# Nanobody against ThiS: the strand face and what covers it

The binder covers one face of ThiS, the thiamine biosynthesis protein from Pseudomonadota, a small protein that carries sulfur for making the thiazole ring of thiamine. The sequence used may be one domain of the full protein. The covered surface is mostly strand, with a short piece of helix and some loop at its edge. It mixes greasy side chains with polar ones and has a single acidic residue. Structures and effects on binding alike come from a prediction model: they are plausible guesses, and nothing here has been measured.

The binder is a nanobody of 116 residues. Both chains are numbered sequentially from their first residue, so binder numbers follow no antibody scheme.

Target, ThiS: MSDFITITLNGEHFSTAAQTTLSSLVEQLGMAQGRIAIERNREIVPRSEHAATALENGDVIEIVHAIGGG

Starting nanobody: EVQLQASGGGLVQAGGSLRLSCAASRSLSSFLAMGWYRQAPGKQRELVASILSNGDINYPDSVKGRFAISRDNAENTVYLQMNSLKPEDTAVYYCNTLDRSIRFFWGQGTQVTVSS

Modelled complex:
């Protein structure tokens, strides 16, 4: 299956494979080692839930570094 | 600040090929993702190819097998090889990048016109 979904990532449209989880997105972006916080649809998703949280078309995702960034 | 310069568009007959280039003002290793998008008149902008920092490449079914994204780190350039072009591929093509601060940067578009 090679279907794509479109999400909003930090304010911009971003396309990724269907069935992508938050943890796999973070890994694909090379951010698995960093201290990050993720909001999905304006709600914080704890790190322990990232692997079980599948993205859906139209999701609004915010990823930020845990220590303020510019 | 990231600057992206897209080029290589033009007029081509159906069945032909074009190669688009996107020169970046920074090393490509500084980006989390790089991509090509297109927008035809009256339609939403859509992904045509992406390459992530881990090397994963994604294509929608509409271009899979016909388009290929690649990069040349020594030239700080991302390419889109477009083969077997169809009139439906007519659009303005844009490249973009996602930097490590999770900010998107877009290049100016380049027009691709495929005549039937």

On the target, the strands contribute F4, L9, E12, H13, F14, S15, T16, I63, V64 and H65. The helix adds Q28 and L29, and the loops add N10, G30 and M31. F14, L9, L29, M31, I63 and V64 offer hydrophobic surface, while E12 carries a negative charge. For the starting nanobody the model settles on no reliable placement against this face, so the first incumbent has no contacts to reason from.

## CDR1 and CDR3: positions 33, 102 and 104

The first variant is A33P+F104L, with one mutation in the binder's CDR1 and one in its CDR3. The pair is computed to be unfavorable, and the incumbent stays. Neither the old nor the new residues have a trustworthy position on the target, so contacts cannot explain the result. Leucine does give up the aromatic ring of F104, but the two mutations are not separated.

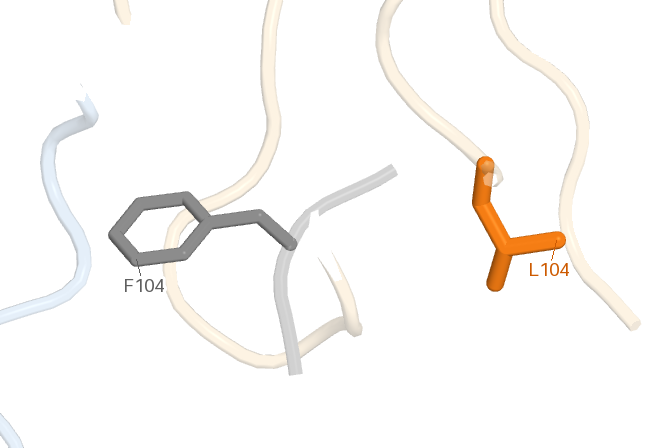
Close-up of F104L, with the old side chain in gray from the old binder laid onto the new pose and the new one in orange; no target residue is close enough to be drawn in blue. Throughout, dashed lines are the polar contacts of just the one model drawn; the text follows the consensus of the predictions, so the two can differ.

The next variant, I102Q, changes a CDR3 residue from greasy to polar. It is computed to be unfavorable, and the incumbent is kept. Again there is no dependable pose before or after. A loss of hydrophobic character would fit the result, but that is only an inference from the side chains.

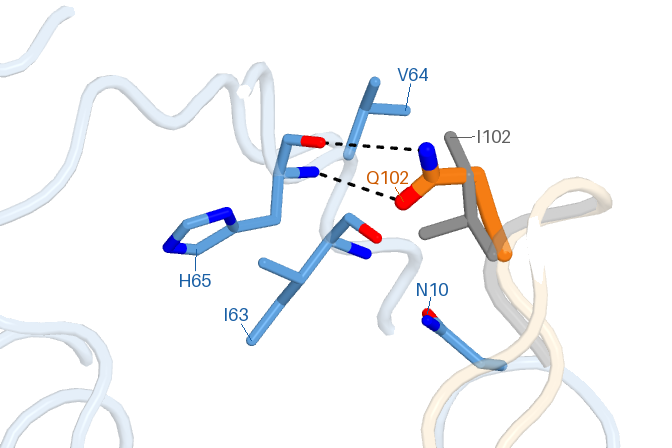
Close-up of I102Q, with the old binder laid onto the new pose, near the target's N10, I63, V64 and H65.

I102L+F104N keeps position 102 hydrophobic and makes position 104 small and polar. Together the mutations are computed to be unfavorable, so neither is carried forward. The placement remains unreliable, and the pair does not show which mutation is responsible. Replacing an aromatic ring with an amide is the more drastic chemical change of the two.

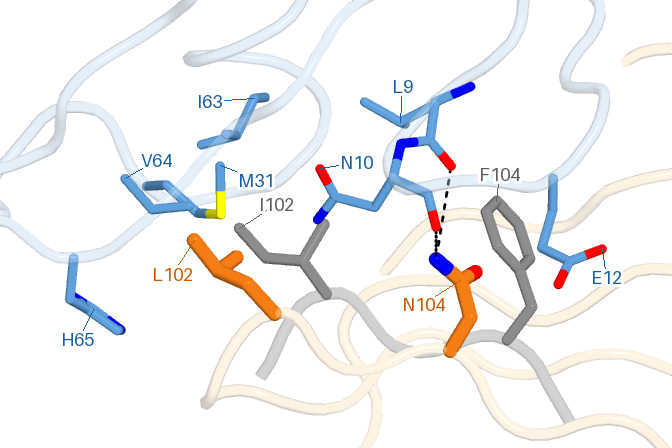
Close-up of I102L+F104N, with the target's L9, N10, E12, M31, I63, V64 and H65.

## CDR2 and CDR3 together: positions 50, 54, 101, 102 and 104

S50L+F104W enlarges a CDR2 side chain and swaps one CDR3 aromatic for a bigger one. The variant is computed to be favorable and becomes the new incumbent. Now there are contacts to read: the binder's L50 lies against the target's F14 and S15, while W104 rests on E12 and F14 and its side chain hydrogen-bonds to the backbone of L9. More hydrophobic and aromatic surface facing F14 probably helps, though the credit cannot be divided between the two mutations.

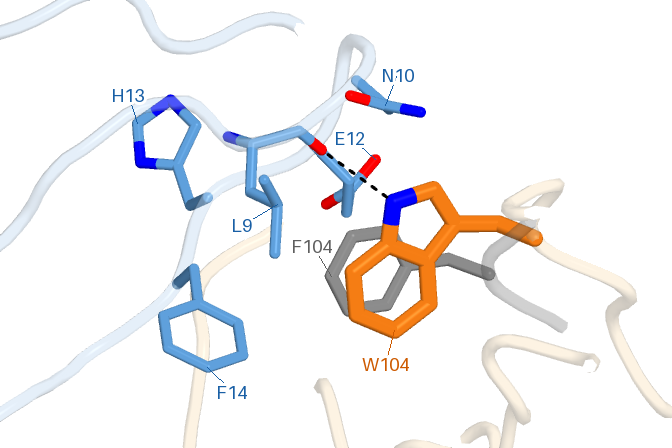
Close-up of F104W, with the target's L9, N10, E12, H13 and F14.

N54S+S101G trims one residue in CDR2 and one in CDR3. It is computed to be neutral, and the incumbent stays. In the incumbent, N54 sits against the target's Q28. S54 keeps that contact and also hydrogen-bonds to the Q28 backbone, through both its side chain and its own backbone. At position 101, serine and glycine alike only graze H65. Since Q28 stays covered and position 101 contributes little, an even result is unsurprising.

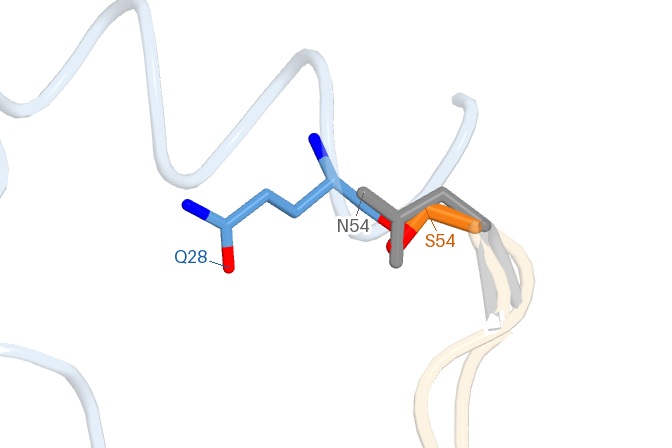
Close-up of N54S, with the target's Q28.

I102L now appears alone, exchanging one hydrophobic side chain in CDR3 for another of the same size. It is computed to be favorable and is carried forward. The contacts at this position do not change: both residues lie against the target's M31, I63, V64 and H65, and both hydrogen-bond to N10 through their own backbone. Elsewhere, W104 gains contact with N10. Leucine's different branching may suit the greasy pocket better, but the contact list does not demonstrate it.

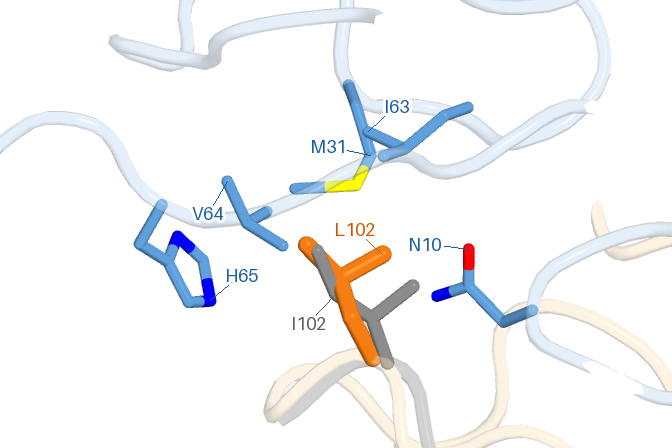
Close-up of I102L, with the target's N10, M31, I63, V64 and H65.

## Across the three loops: positions 32, 104, 50, 100 and 98

L32V shortens a hydrophobic side chain in CDR1. It is computed to be unfavorable, and the incumbent stays. L32 touches the target's L29 and M31, whereas V32 reaches only L29. Further off, the binder also loses the S53 side-chain hydrogen bond to the L29 backbone, N54's contact with Q28 and the backbone hydrogen bond from R100 to H65. Valine is probably too short to fill the space beside M31.

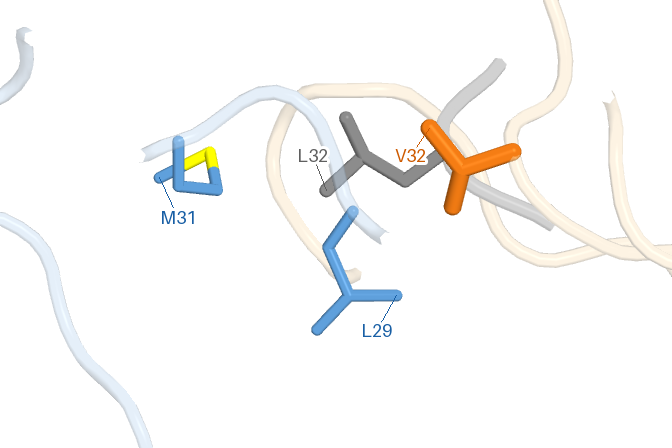
Close-up of L32V, with the target's L29 and M31.

W104N replaces the large CDR3 aromatic with a small polar residue. This one is computed to be strongly unfavorable, and it is not kept. W104 covers the target's N10, E12 and F14 and hydrogen-bonds through its side chain to the L9 backbone; with N104 the model no longer finds a reliable placement at all. The likely reason is the lost aromatic surface, which asparagine cannot replace.

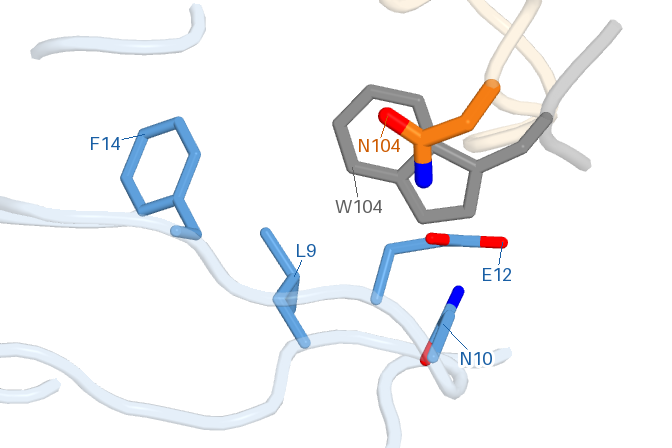
Close-up of W104N, with the target's L9, N10, E12 and F14.

L50E puts a negative charge in CDR2 where a leucine has been. The mutation is computed to be unfavorable, and the incumbent remains. L50 rests on the target's F14. E50 still touches F14, adds S15 and gains a side-chain hydrogen bond to the S15 backbone, while the binder's W106 picks up a hydrogen bond to E12 and its L47 lets go of F14. A charge held against a greasy aromatic ring probably costs more than the new hydrogen bonds return.

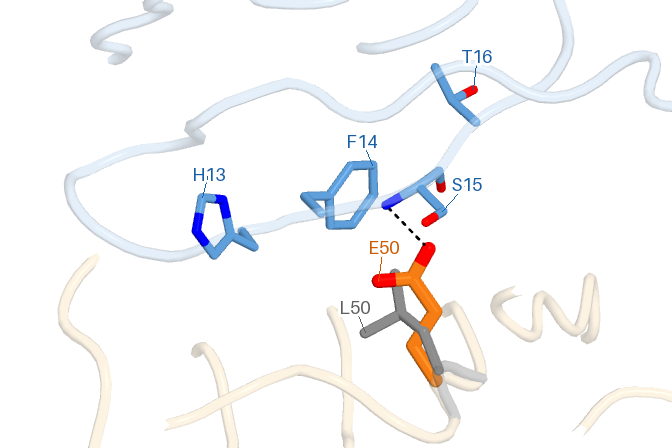
Close-up of L50E, with the target's H13, F14, S15 and T16.

R100P removes a long, positively charged side chain from CDR3. It is computed to be neutral, so the incumbent does not change. The only listed contact at this position is a hydrogen bond from the binder's backbone to the target's H65, and it survives the mutation. The arginine side chain itself has no listed contact, which fits the absence of an effect.

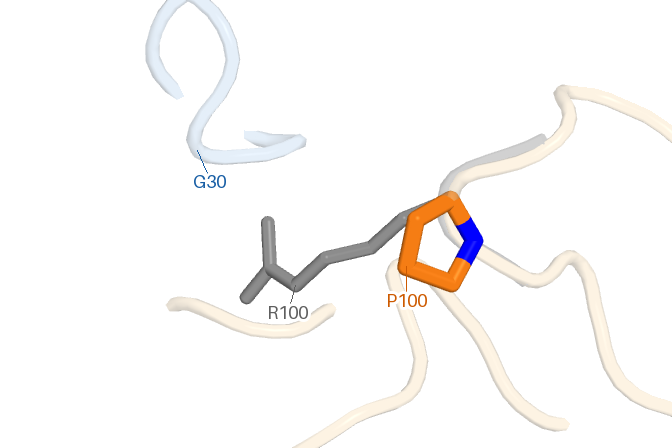
Close-up of R100P, with the target's G30.

L98V takes a small bite out of a hydrophobic CDR3 side chain. It is computed to be strongly unfavorable, and the incumbent is kept. L98 only brushes the target's L9 and L29, yet with V98 the reliable placement disappears. Such light contacts do not account for so large an effect, and the cause stays open.

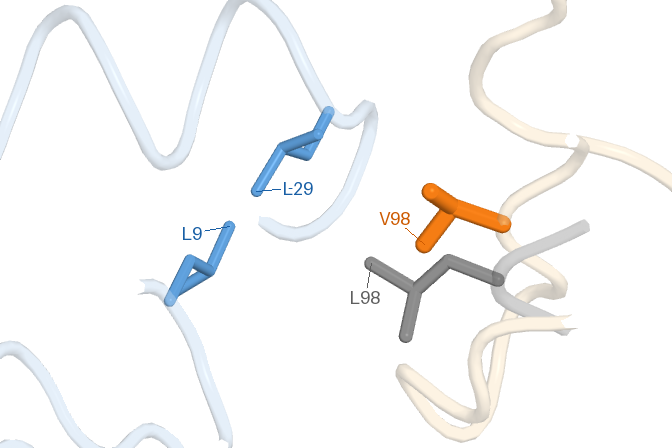
Close-up of L98V, with the target's L9 and L29.

## The CDR2 stretch: positions 50, 52 and 53, with 98 beside it

L50P keeps the position nonpolar but gives it a compact, rigid side chain. The change is computed to be neutral and is not carried forward. P50 stays against the target's F14, as L50 does. Nearby, the binder's A33 also reaches F14, and N58 gains a backbone hydrogen bond to S15 and contact with T16. Either nonpolar side chain seems able to cover F14, and the extra contacts bring no predicted gain.

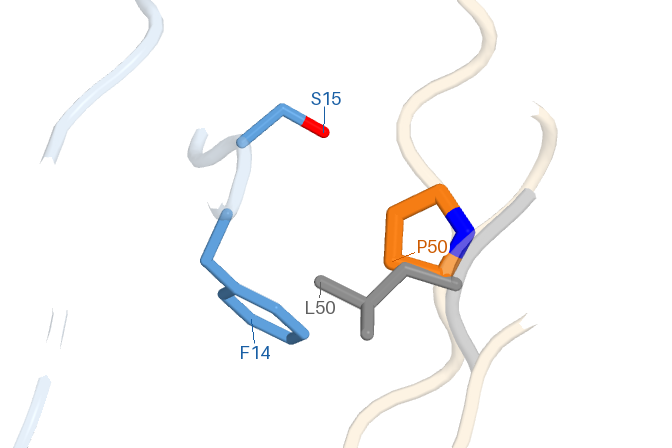
Close-up of L50P, with the target's F14 and S15.

L52Y brings an aromatic ring and a hydroxyl group to the middle of CDR2. It too is computed to be neutral, leaving the incumbent in place. L52 touches the target's F14 and Q28; Y52 keeps both, adds L29 and hydrogen-bonds to T16. The binder's D56 and W106 gain hydrogen bonds to Q28 and E12. A longer contact list is therefore no guarantee of a better prediction; the cost of burying tyrosine's polar group may offset what it gains.

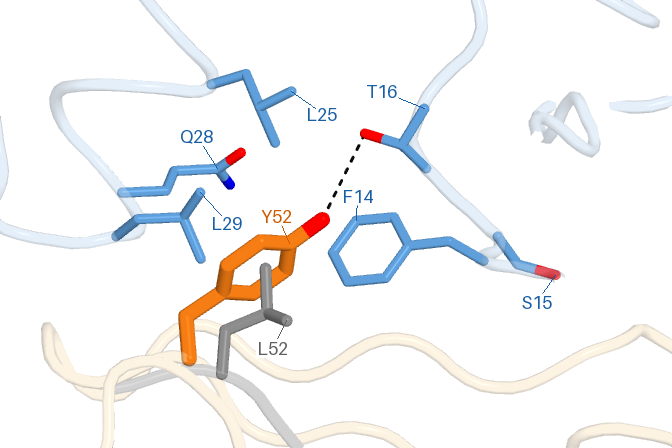
Close-up of L52Y, with the target's F14, S15, T16, L25, Q28 and L29.

S53T+L98W pairs a modest change in CDR2 with a much bulkier side chain in CDR3. The combination is computed to be unfavorable, and the incumbent holds. S53 hydrogen-bonds through its side chain to the backbones of the target's Q28 and L29; T53 loses both bonds and lies against L29 instead. W98 does cover more of the target, touching L9, N10, L29 and M31, but the binder's L47 loses F14. Tryptophan may simply be too large here, though the pair cannot show whether it or the threonine does the harm.

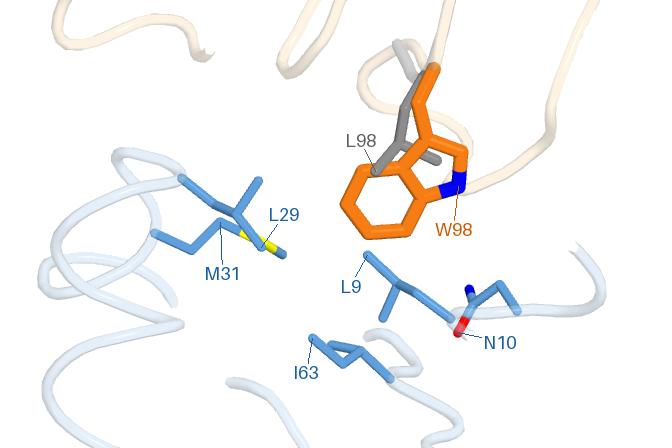
Close-up of L98W, with the target's L9, N10, L29, M31 and I63.

L52I changes only the shape of a hydrophobic side chain in CDR2. It is computed to be favorable and becomes the new incumbent. I52 keeps the contacts with the target's F14 and Q28 and adds L29. Because size and greasiness are unchanged, the side chain's branching is the likeliest source of the gain.

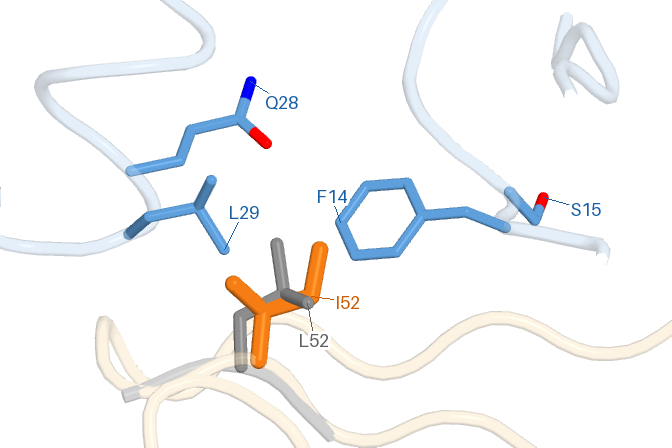
Close-up of L52I, with the target's F14, S15, Q28 and L29.

## CDR1, CDR2 and CDR3 around the new residue 52

L32V returns, this time on the incumbent that carries I52. It is computed to be unfavorable here as well, and L32 stays. V32 again keeps the target's L29 and loses M31. The binder's I52 and N54 both lose Q28, and the S53 side chain loses its hydrogen bond to the L29 backbone. The shorter side chain again looks like the problem, now in a second context.

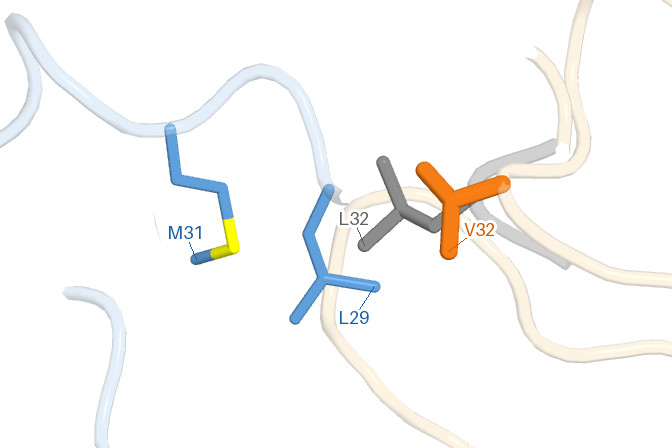
Close-up of L32V on the incumbent with I52, with the target's L29 and M31.

S53K exchanges a small polar CDR2 residue for a long, positively charged one. It is computed to be favorable and is carried forward. The serine's side-chain hydrogen bonds to the backbones of the target's Q28 and L29 disappear, and K53 lies against L29. The long hydrocarbon part of lysine probably offers L29 more cover than serine can, enough to outweigh the lost bonds.

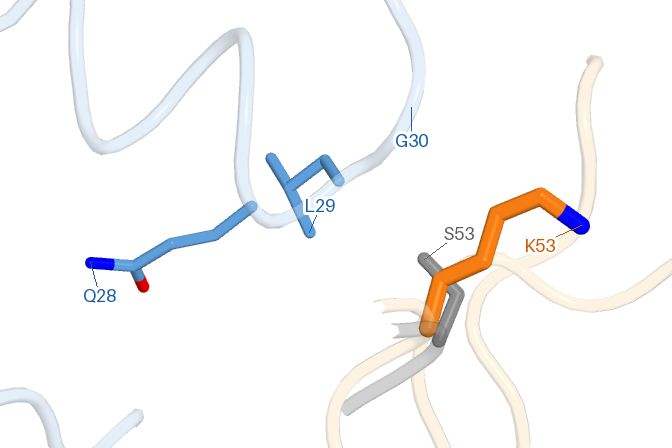
Close-up of S53K, with the target's Q28, L29 and G30.

I52L+W104H reverts one CDR2 residue and puts a smaller ring in CDR3. The pair is computed to be unfavorable, and the incumbent stands. L52 makes the same contacts as I52, with the target's F14 and Q28. H104 keeps the side-chain hydrogen bond to the L9 backbone and its contacts with N10 and E12, but loses F14. The binder's Y37 also loses E12, despite small gains from A33, L47 and W106. Histidine's smaller, more polar ring may cover F14 poorly, but the reversion at 52 could contribute too.

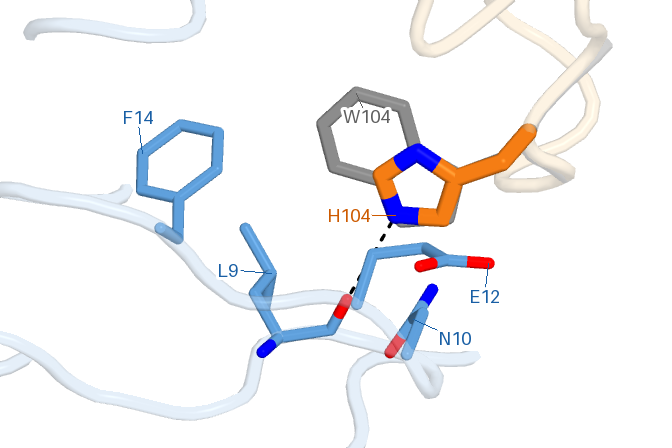
Close-up of W104H, with the target's L9, N10, E12 and F14.

## The assembled interface

The best design overall is the incumbent that S53K produced. It carries S50L, L52I, S53K, I102L and F104W, and is computed to be far more favorable than the starting nanobody, with a placement the model now treats as reliable.

Final nanobody: EVQLQASGGGLVQAGGSLRLSCAASRSLSSFLAMGWYRQAPGKQRELVALIIKNGDINYPDSVKGRFAISRDNAENTVYLQMNSLKPEDTAVYYCNTLDRSLRWFWGQGTQVTVSS

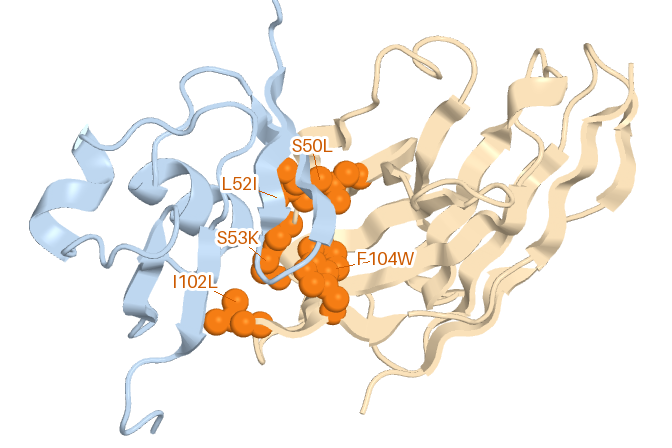
The whole final complex, with the target in pale blue, the binder in pale orange and the side chains that differ from the start as orange spheres.

## What this target wants from a binder

The predictions favor hydrophobic cover over the target's F14, L29 and M31 and the patch formed by I63 and V64, with polar contacts around the rim.

In CDR3, position 104 calls for a large aromatic. Tryptophan is the best residue found, and asparagine in its place is strongly unfavorable; leucine and histidine also do poorly, but only in company with other mutations. Position 102 favors leucine over isoleucine, and the polar glutamine looks unfavorable, though it was judged before any reliable pose existed. Position 98 should stay leucine: valine is strongly unfavorable for reasons the contacts leave unclear, and tryptophan fares badly alongside S53T.

In CDR2, position 50 wants a nonpolar side chain against F14. Leucine and proline are predicted to be equivalent, and glutamate is best avoided. Position 52 favors isoleucine over leucine, while tyrosine merely matches leucine. Position 53 favors lysine over serine. In CDR1, leucine at 32 is preferred to valine in both contexts tried.

Some positions are tolerant. Proline can replace R100 without a predicted penalty, and N54S+S101G is neutral as a pair.

The framework contributes as well: in the final model the binder's R45 forms a salt bridge with the target's E12, Y37 and W106 touch that same residue, and L47 covers F14. None of these was varied, so their importance is untested. Keeping them is the cautious choice, as is keeping negative charge away from F14.